Biochemist: The target is the cell division protein ZapA from Pseudoalteromonas: MSESPEQVTVTLLGKSHQFSCTPGQQQALIDAVDLLNGRVDEMRQRNTVRSDHNALLLAALHLCHELLALQNDTQQAEQTLQQLTQRISTQMERA

The starting design is a 64-residue minibinder: MEVTAKRVKAVIRLIEELLERNPGLSEEAQFLAQLAITLLAEMAAEVEEEERRRGGSFEEEEEQ

Here is the predicted structure of the unmutated complex.
């Protein structure tokens, strides 16, 4: 019942980071790290990107859309996703 | 597409808003968002430093 947070070392894009999580959360953290690293790698392969910075930015945007889709099975979730998509599109056009 | 600190910070805000508006996200989803914010914050700092170095006295775009 009572869990103390621990520092867990994870590797993000080839660099070590430390995160605080409880032992019960550790697997979720590891799974999230693997998913994030994999998605950035996918963007690097598919894009006209010249740098890892662009790959990370695109991966983050795609993860936002996926997180909403995975979490939301209700009609309210659809409205939230629609709003985020519109705001992201506006931000990308402000170049 | 050119990556600027302004654009990276805009994405960070969108992820933060996603977390705030969706309290029912799983632990894995919450960690994904937090990890993305961490990496994007590091990237924004790197891009800002690079922008300053190139310009010497670079006029930063204000948040809009």
């Amino acid at each position: 019942m009572s869990e103390s947070p621990e520092q867990v070392t994870v590797t993000l894009l080839g660099k070590s980071h430390q995160f605080s999580c409880t032992p019960g959360q550790q697997q979720a953290l590891i799974d999230a790290v693997d998913l994030l690293n994999g998605r950035v790698d996918e963007m690097r392969q598919r894009n006209t990107v010249r740098s890892d910075h662009n790959a990370l930015l695109l991966a983050a945007l795609h993860l936002c859309h996926e997180l909403l889709a995975l979490q939301n099975d209700t009609q309210q979730a659809e409205q939230t996703l629609q709003q985020l998509t519109q705001r992201i599109s506006t931000q990308m056009e402000r170049a | 597409m050119e990556v600027t600190a302004k654009r990276v910070k805009a994405v960070i805000r969108l992820i933060e808003e996603l977390l705030e508006r969706n309290p029912g996200l799983s632990e894995e989803a919450q960690f994904l968002a937090q990890l993305a914010i961490t990496l994007l914050a590091e990237m924004a700092a790197e891009v800002e430093e690079e922008e300053r170095r190139r310009g010497g006295s670079f006029e930063e775009e204000e948040e809009q």

How does it sit on ZapA?

Structural biologist: Its first helix lies against ZapA's Leu57, Leu61, Cys64 and Leu68. Its second covers a largely hydrophobic surface formed by ZapA's helices and strands, with hydrogen bonds to the target's Gln25, His17 and His53. All the structures and binding changes we discuss are computed, and none is confirmed by measurement. Each mutant is made from, and compared with, the best binder so far, which we call the template.

Biochemist: Binder Glu28 touches ZapA's Ala32 and sits near its Asp31, while Ala29 grazes ZapA's Leu67. Suppose p.Glu28Ile and p.Ala29Leu are introduced. What happens to binding?

Structural biologist: It is predicted to improve, and this mutant becomes the template. Ile28 rests on ZapA's Ala28, Asp31 and Ala32, and Leu29 reaches its Leu70. Less charge repulsion and more hydrophobic contact could both help, but the edits arrive together, so neither gets sole credit.

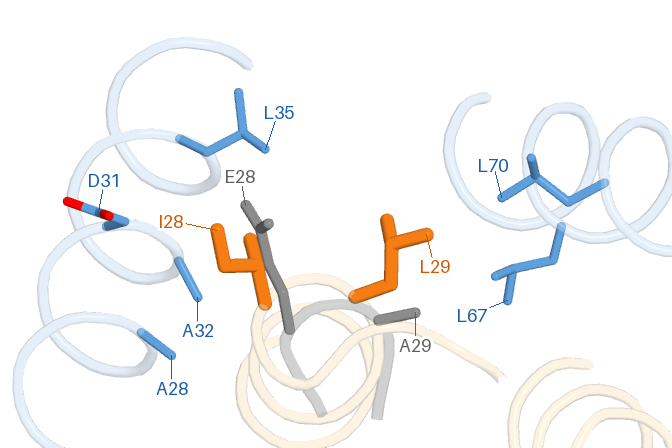
Edits p.Glu28Ile and p.Ala29Leu, with old side chains gray, new ones orange, and ZapA residues including Asp31, Ala32 and Leu70 blue. Here and below, any dashes link polar atoms that lie close in one sampled model; the discussion ignores those that don't recur across predictions.

Biochemist: Phe31 lies against ZapA's Cys21, Gln25, Ala28 and Leu29, and Glu42 hydrogen-bonds to its His17. Can p.Phe31Met with p.Glu42Ile be regarded as beneficial?

Structural biologist: No, the pair is predicted to be highly detrimental. Met31 misses ZapA's Cys21, Ile42 has no lasting contact, and binder Leu35 and Leu39 lose some packing. Giving up both an aromatic ring and a hydrogen bond probably loosens this helix.

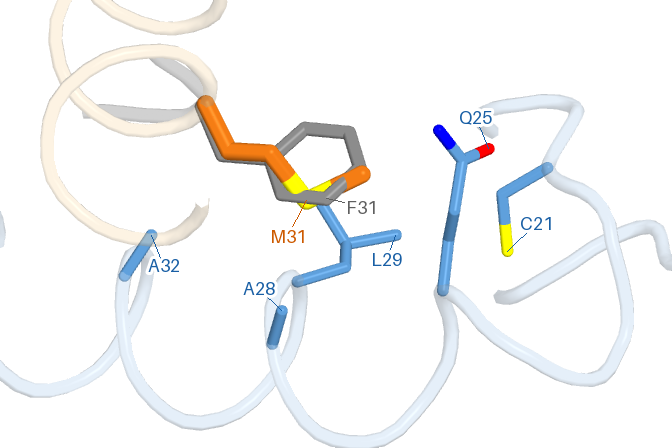
Edit p.Phe31Met beside ZapA's Cys21, Gln25, Ala28 and Leu29.

Biochemist: Binder Glu17 has no steady partner, while Leu35 touches ZapA's Leu12, Phe19, Leu29, Ala32 and Val33. Is p.Glu17Arg with p.Leu35Ala an improvement or a regression?

Structural biologist: Neither; it is predicted to perform on par, so the template stays. Arg17 also lacks a partner. Ala35 keeps only ZapA's Leu12 and Phe19, but binder Ala36 now meets the target's Leu36, which may compensate.

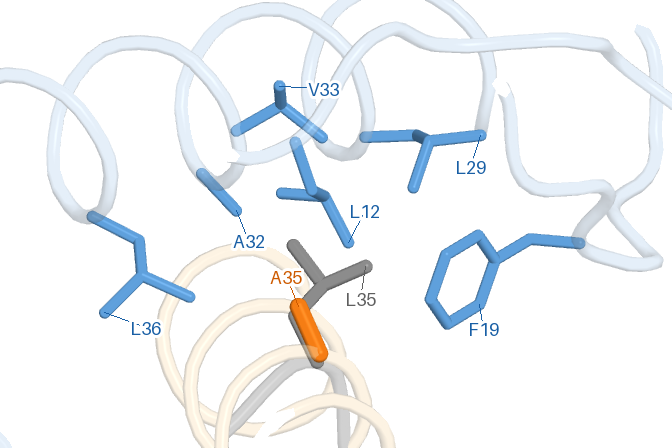
Edit p.Leu35Ala among ZapA's Leu12, Phe19, Leu29 and Leu36.

Biochemist: Next to that same Leu35, binder Ala36 brushes ZapA's Leu36 and Leu63. Does p.Leu35Glu with p.Ala36Glu improve binding?

Structural biologist: No, predicted binding is far worse. The binder cannot be placed reliably, so its new contacts are unknown. Two carboxylates would probably be costly to bury here, since hydrophobic side chains cannot replace the water they shed.

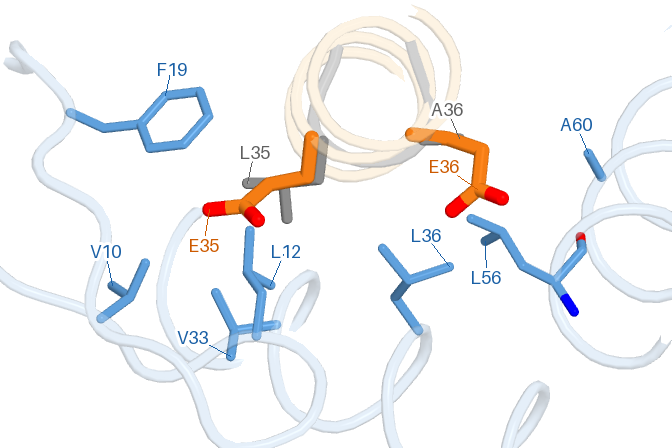
Edits p.Leu35Glu and p.Ala36Glu, laid onto the template's pose near ZapA's Leu12, Phe19 and Leu36.

Biochemist: Leu25 touches ZapA's Leu67, and Leu39 nestles among its Leu12, Leu13, Leu36 and Leu56. What happens if we go with p.Leu25Lys and p.Leu39Glu?

Structural biologist: Binding is expected to get much weaker, and no trustworthy pose emerges. Both edits swap a hydrophobic contact for a charge. Glutamate within a leucine cluster looks especially unsuitable, though its share is not isolated.

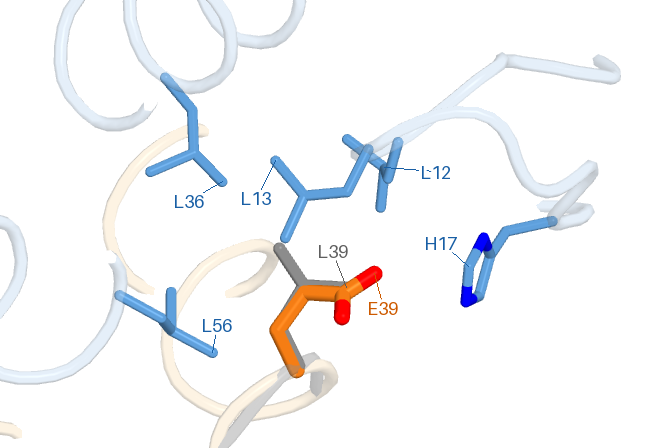
Edit p.Leu39Glu, laid onto the template's pose among ZapA's Leu12, Leu13, Leu36 and Leu56.

Biochemist: Binder Lys6 makes no steady contact, and Glu27 only skims ZapA's Gly24, Gln25 and Ala28. Suppose we introduce p.Lys6Arg and p.Glu27Pro. How does binding respond?

Structural biologist: It is predicted to weaken. Arg6 stays unengaged, Pro27 skims only ZapA's Ala28, and binder Val3 loses the target's His53. Proline might alter the start of the second helix, but the contacts offer no clear explanation.

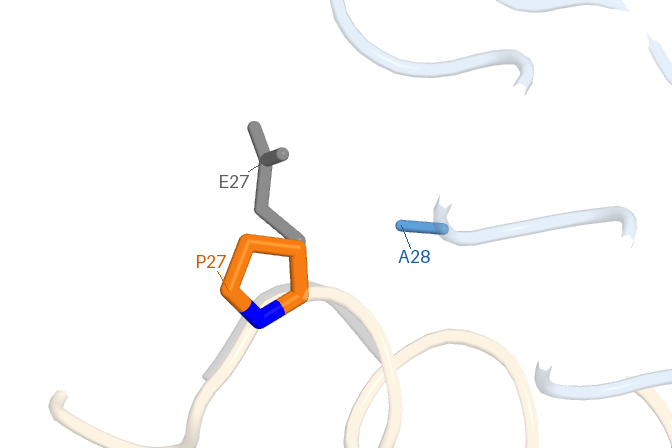
Edit p.Glu27Pro near ZapA's Ala28, with the template laid onto the mutant's pose.

Biochemist: Arg21 hardly reaches ZapA's Gln71, and Glu42 has that bond to its His17. Can p.Arg21Tyr with p.Glu42Arg be considered beneficial?

Structural biologist: No, it is computed to be detrimental. Tyr21 settles against ZapA's Gln71, but Arg42 gives up the hydrogen bond and lies by the target's Lys15. Those neighbouring positive charges may outweigh any gain. Binder Leu29 also loses ZapA's Leu70.

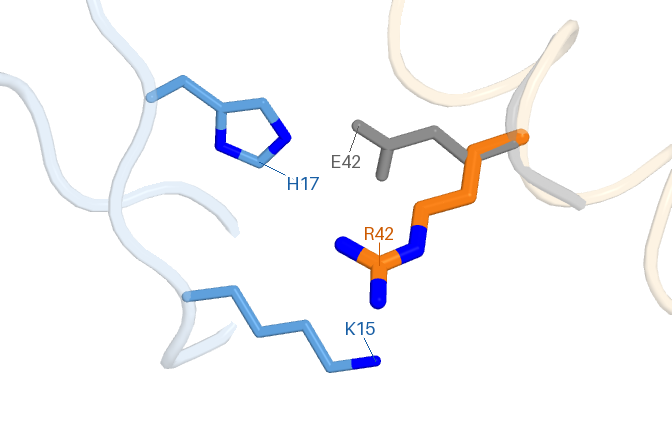
Edit p.Glu42Arg beside ZapA's Lys15 and His17.

Biochemist: Ile28 covers ZapA's Ala28, Asp31 and Ala32, and Met43 meets its His53 and Leu56. Is p.Ile28Glu with p.Met43Pro a step forward or back?

Structural biologist: A large step back in the prediction, with no dependable placement. Proline lacks the backbone amide hydrogen a helix needs, so it may distort the second helix. Glu28 also returns a negative charge near ZapA's Asp31.

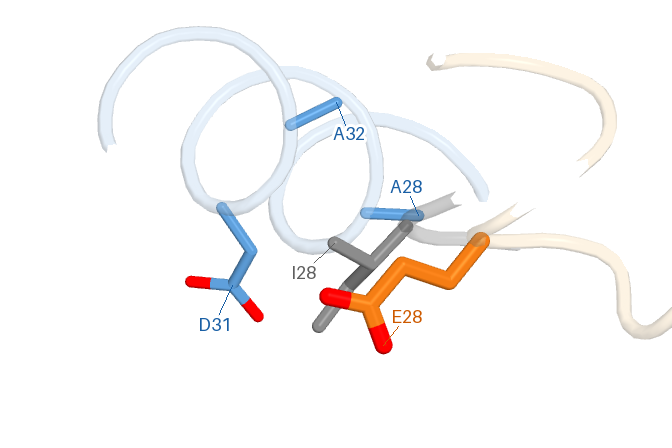
Edit p.Ile28Glu beside ZapA's Ala28, Asp31 and Ala32.

Biochemist: Leu32 contacts ZapA's Ala32, Leu35, Leu36 and Leu63, and Glu46 hydrogen-bonds to its His53. Does p.Leu32Met with p.Glu46Asn improve binding?

Structural biologist: No, modelled binding is worse. Met32 loses ZapA's Leu36, and Asn46 holds no steady contact, perhaps because it is shorter and uncharged. Binder Thr38 and Leu39 also shed packing. Either edit could be responsible.

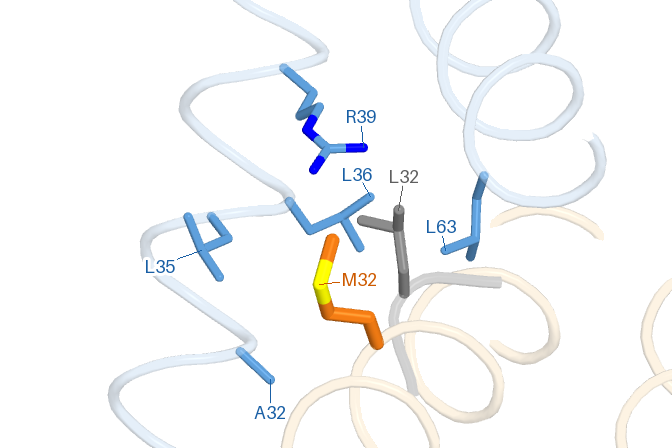
Edit p.Leu32Met among ZapA's Ala32, Leu35, Leu36 and Leu63.

Biochemist: Met1 lies on ZapA's Leu57 and Leu58, and Glu42 pairs with its His17. What happens with p.Met1Val and p.Glu42Leu?

Structural biologist: Predicted binding falls sharply, and the pose is uncertain. Valine has less reach than methionine, and leucine's side chain cannot hydrogen-bond to histidine, so both contacts may suffer.

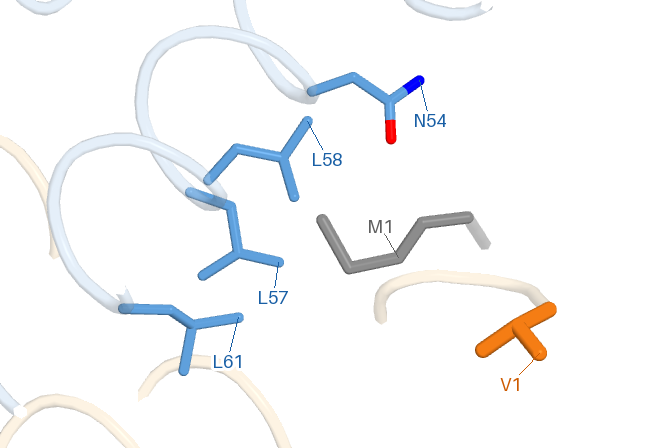
Edit p.Met1Val, laid onto the template's pose near ZapA's Leu57, Leu58 and Leu61.

Biochemist: Glu27 skims the surface around ZapA's Gln25, and binder Leu35 fills the patch by ZapA's Leu12 and Phe19. Suppose p.Glu27Pro and p.Leu35Ala are combined. What follows?

Structural biologist: Binding is expected to weaken greatly. Pro27 just brushes ZapA's Ala28, and Ala35 retains only its Leu12 and Phe19. Since the earlier Ala35 mutant is neutral, the smaller side chain may leave less tolerance for proline, but the contacts don't explain so large a drop.

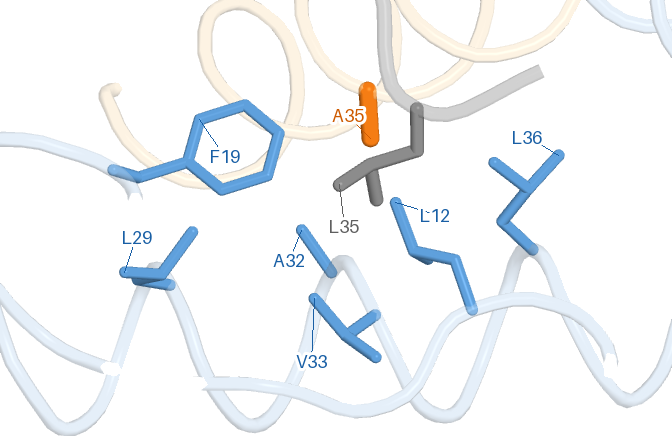
Edit p.Leu35Ala near ZapA's Leu12, Phe19, Ala32 and Val33.

Biochemist: Back to Phe31, against ZapA's Cys21 and Leu29, and Glu42, bonded to its His17. Can p.Phe31Arg with p.Glu42Asp be regarded as beneficial?

Structural biologist: No, it is predicted to be very detrimental, leaving no credible pose. Arginine brings charge to a mostly nonpolar site, and aspartate, though still acidic, may be too short to reach the histidine.

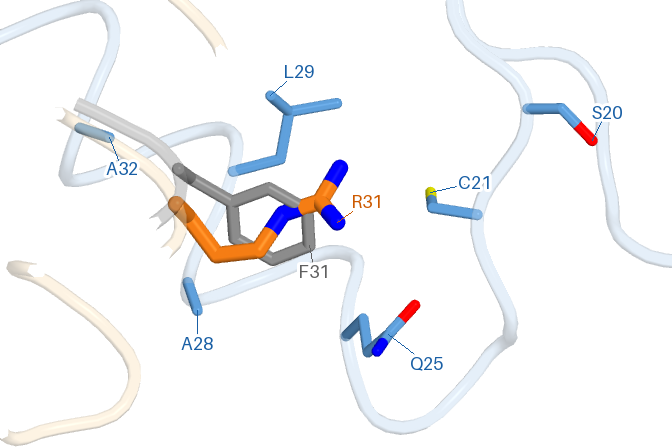
Edit p.Phe31Arg beside ZapA's Cys21, Gln25, Ala28 and Leu29.

Biochemist: Val3 touches ZapA's His53 and Asn54, and Leu40 touches its Leu56 and Ala60. Is p.Val3Lys with p.Leu40Thr an improvement or a regression?

Structural biologist: A major predicted regression, with the binder's position unresolved. Threonine is smaller and more polar than leucine, so it probably covers that patch poorly, and a long, charged lysine may not fit where valine does.

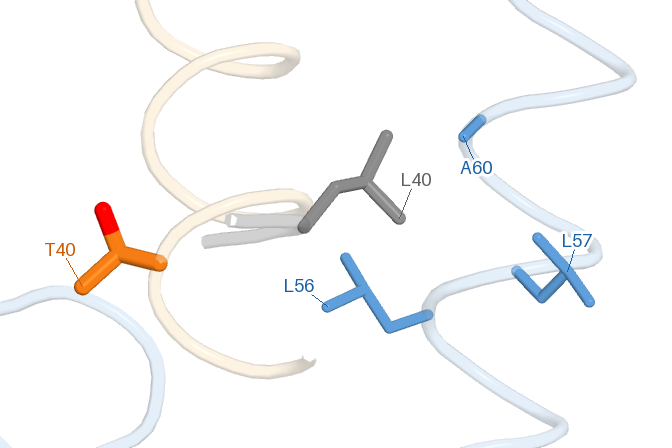
Edit p.Leu40Thr, laid onto the template's pose near ZapA's Leu56, Leu57 and Ala60.

Biochemist: Ile28 sits on ZapA's Ala28, Asp31 and Ala32, while Ala33 grazes its Leu63. Does p.Ile28Glu with p.Ala33Gly improve binding?

Structural biologist: No, it is roughly neutral in the prediction, and the template stays. Glu28 touches ZapA's Asp31 and Ala32 despite the like charges, and Gly33 still grazes its Leu63. Isoleucine thus seems dispensable here, which points to Pro43 as the main problem in the other Glu28 mutant.

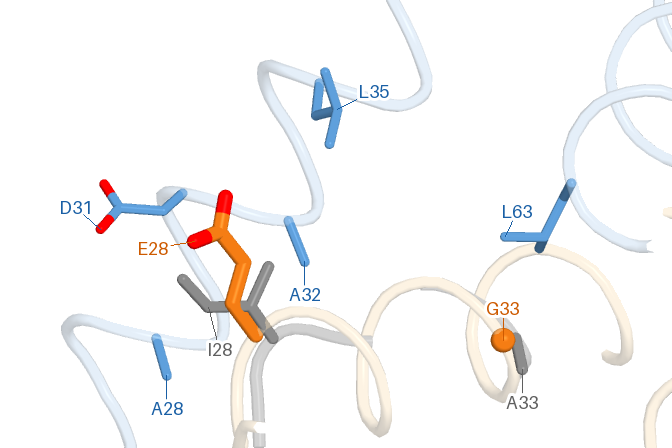
Edits p.Ile28Glu and p.Ala33Gly near ZapA's Asp31, Ala32 and Leu63.

Biochemist: Val3 rests on ZapA's His53 and Asn54, and Asn22 on its Gln71. What happens if we go with p.Val3Arg and p.Asn22Arg?

Structural biologist: Computed binding gets far weaker, with no reliable pose to inspect. Both binder loops receive a bulky positive residue. The parallel with Lys3 suggests trouble at position 3, although Arg22 may contribute.

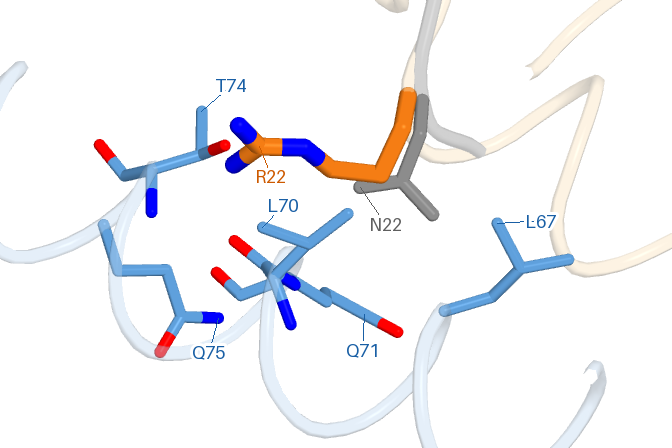
Edit p.Asn22Arg, laid onto the template's pose near ZapA's Leu70, Gln71 and Thr74.

Biochemist: Leu18 lies against ZapA's Cys64, Leu67 and Leu68, and Asn22 against its Gln71. Suppose p.Leu18Met and p.Asn22Thr are introduced. What happens to binding?

Structural biologist: It is predicted to weaken. Both new residues keep the same partners, although binder Leu29 loses ZapA's Leu70. The contacts explain little, but a flexible methionine may cost more to hold in place.

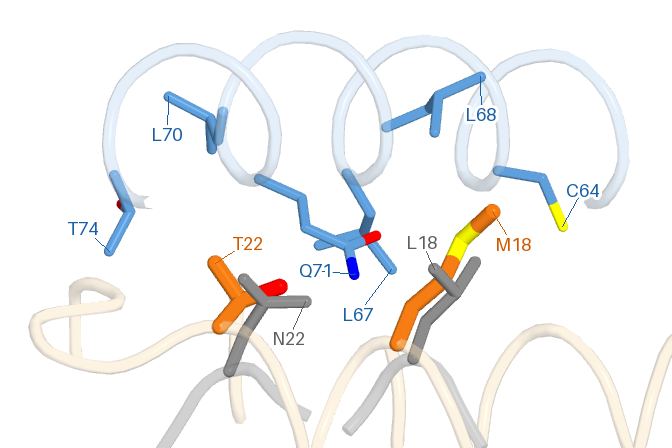
Edits p.Leu18Met and p.Asn22Thr beside ZapA's Cys64, Leu67, Leu68 and Gln71.

Biochemist: Arg21 scarcely meets ZapA's Gln71, and binder Leu35 spans the target's Leu12, Phe19, Leu29, Ala32 and Val33. Can p.Arg21Glu with p.Leu35Ala be regarded as beneficial?

Structural biologist: Yes, it is predicted to be beneficial, and this mutant becomes the template. Glu21 hydrogen-bonds to ZapA's Gln71, while Ala35 keeps its Leu12 and Phe19. Binder Val11 and Met43 gain packing as binder Leu29 and Thr38 lose some. The other Ala35 mutants show no gain, so the new hydrogen bond is a plausible reason, though it is not isolated.

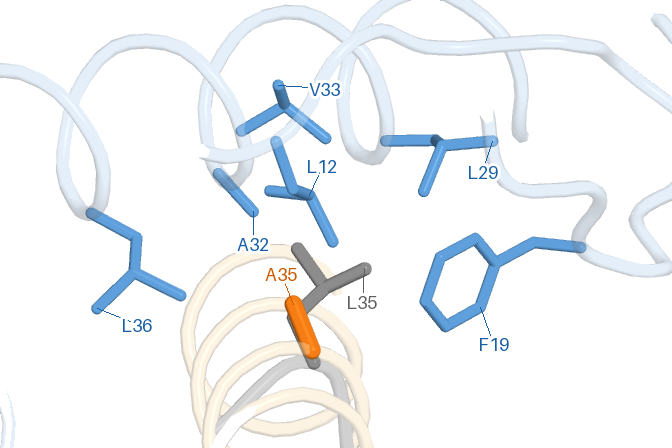
Edit p.Leu35Ala among ZapA's Leu12, Phe19, Leu29 and Val33.

Biochemist: Glu21 now bonds to ZapA's Gln71, and binder Glu60 has no steady contact. Is p.Glu21Arg with p.Glu60Asp an improvement or a regression?

Structural biologist: A predicted regression. Arg21 only brushes ZapA's Gln71, and Ala35 loses its Phe19. Asp60 is a conservative change that stays unengaged, which strengthens the inference that Glu21 matters.

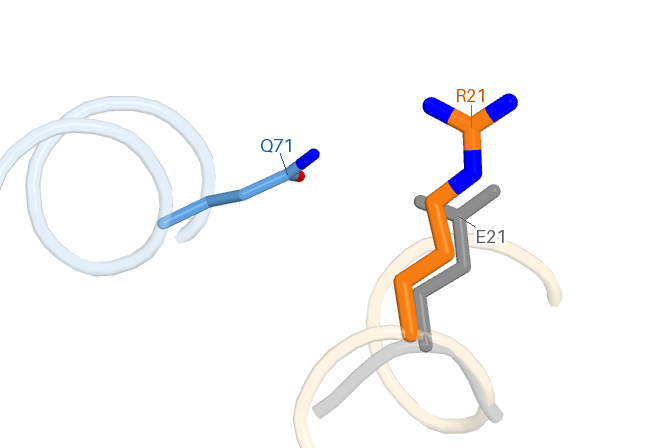
Edit p.Glu21Arg beside ZapA's Gln71.

Biochemist: Val3 now touches ZapA's His53, Asn54 and Leu57, and Ile28 its Ala28, Asp31 and Ala32. Does p.Val3His with p.Ile28Trp improve binding?

Structural biologist: No, modelled binding is much worse, and no convincing pose emerges. Both edits replace compact side chains with rings, which may crowd the interface.

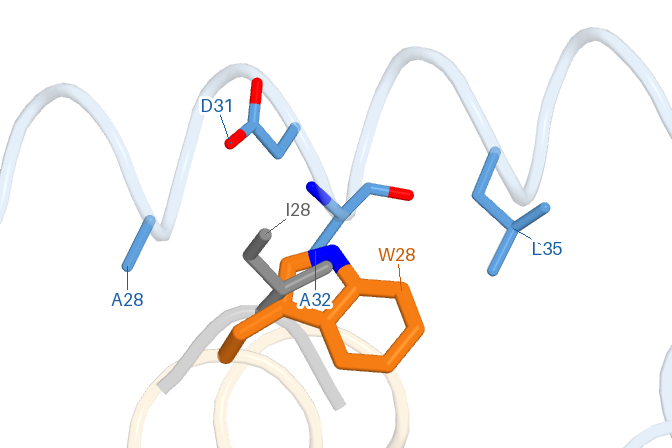
Edit p.Ile28Trp near ZapA's Ala28, Asp31, Ala32 and Leu35.

Biochemist: Which design comes out best overall?

Structural biologist: The one carrying p.Arg21Glu, p.Glu28Ile, p.Ala29Leu and p.Leu35Ala. It has a confidently modelled interface and is predicted to bind far better than the start. Its sequence is: MEVTAKRVKAVIRLIEELLEENPGLSEILQFLAQAAITLLAEMAAEVEEEERRRGGSFEEEEEQ

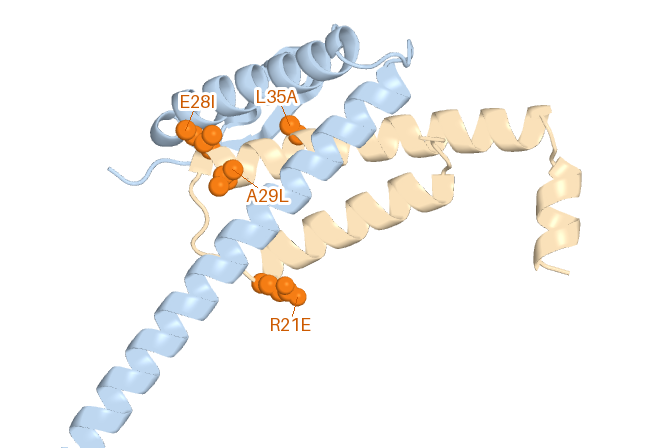
The whole final complex, with ZapA pale blue, the binder pale orange, and side chains that differ from the start as orange spheres.

Biochemist: So what does ZapA want from a binder?

Structural biologist: The predictions favor a broad hydrophobic face. On the binder's second helix, that means aromatic Phe31 by ZapA's Cys21 and Leu29, and aliphatic Leu32, Leu39, Leu40 and Met43 against the target's leucine-rich surface. Binder Met1, Val3, Val11, Leu14, Ile15, Leu18 and Leu25 extend that face along ZapA's helix from His53 to Leu68. More bulk is not always needed: binder position 35 can take leucine or alanine, depending on context, and position 28 can tolerate glutamate as well as isoleucine.

Around that face, they favor glutamates that accept hydrogen bonds: binder Glu21, Glu42 and Glu46, paired with ZapA's Gln71, His17 and His53 respectively.

Because the edits come in pairs, warnings about single positions are inferences. Still, the predictions argue against charges in the hydrophobic centre, proline in the second helix, large polar replacements for binder Val3, and replacing binder Glu42, whether with a hydrophobic residue, a shorter acid or a positive charge beside ZapA's Lys15.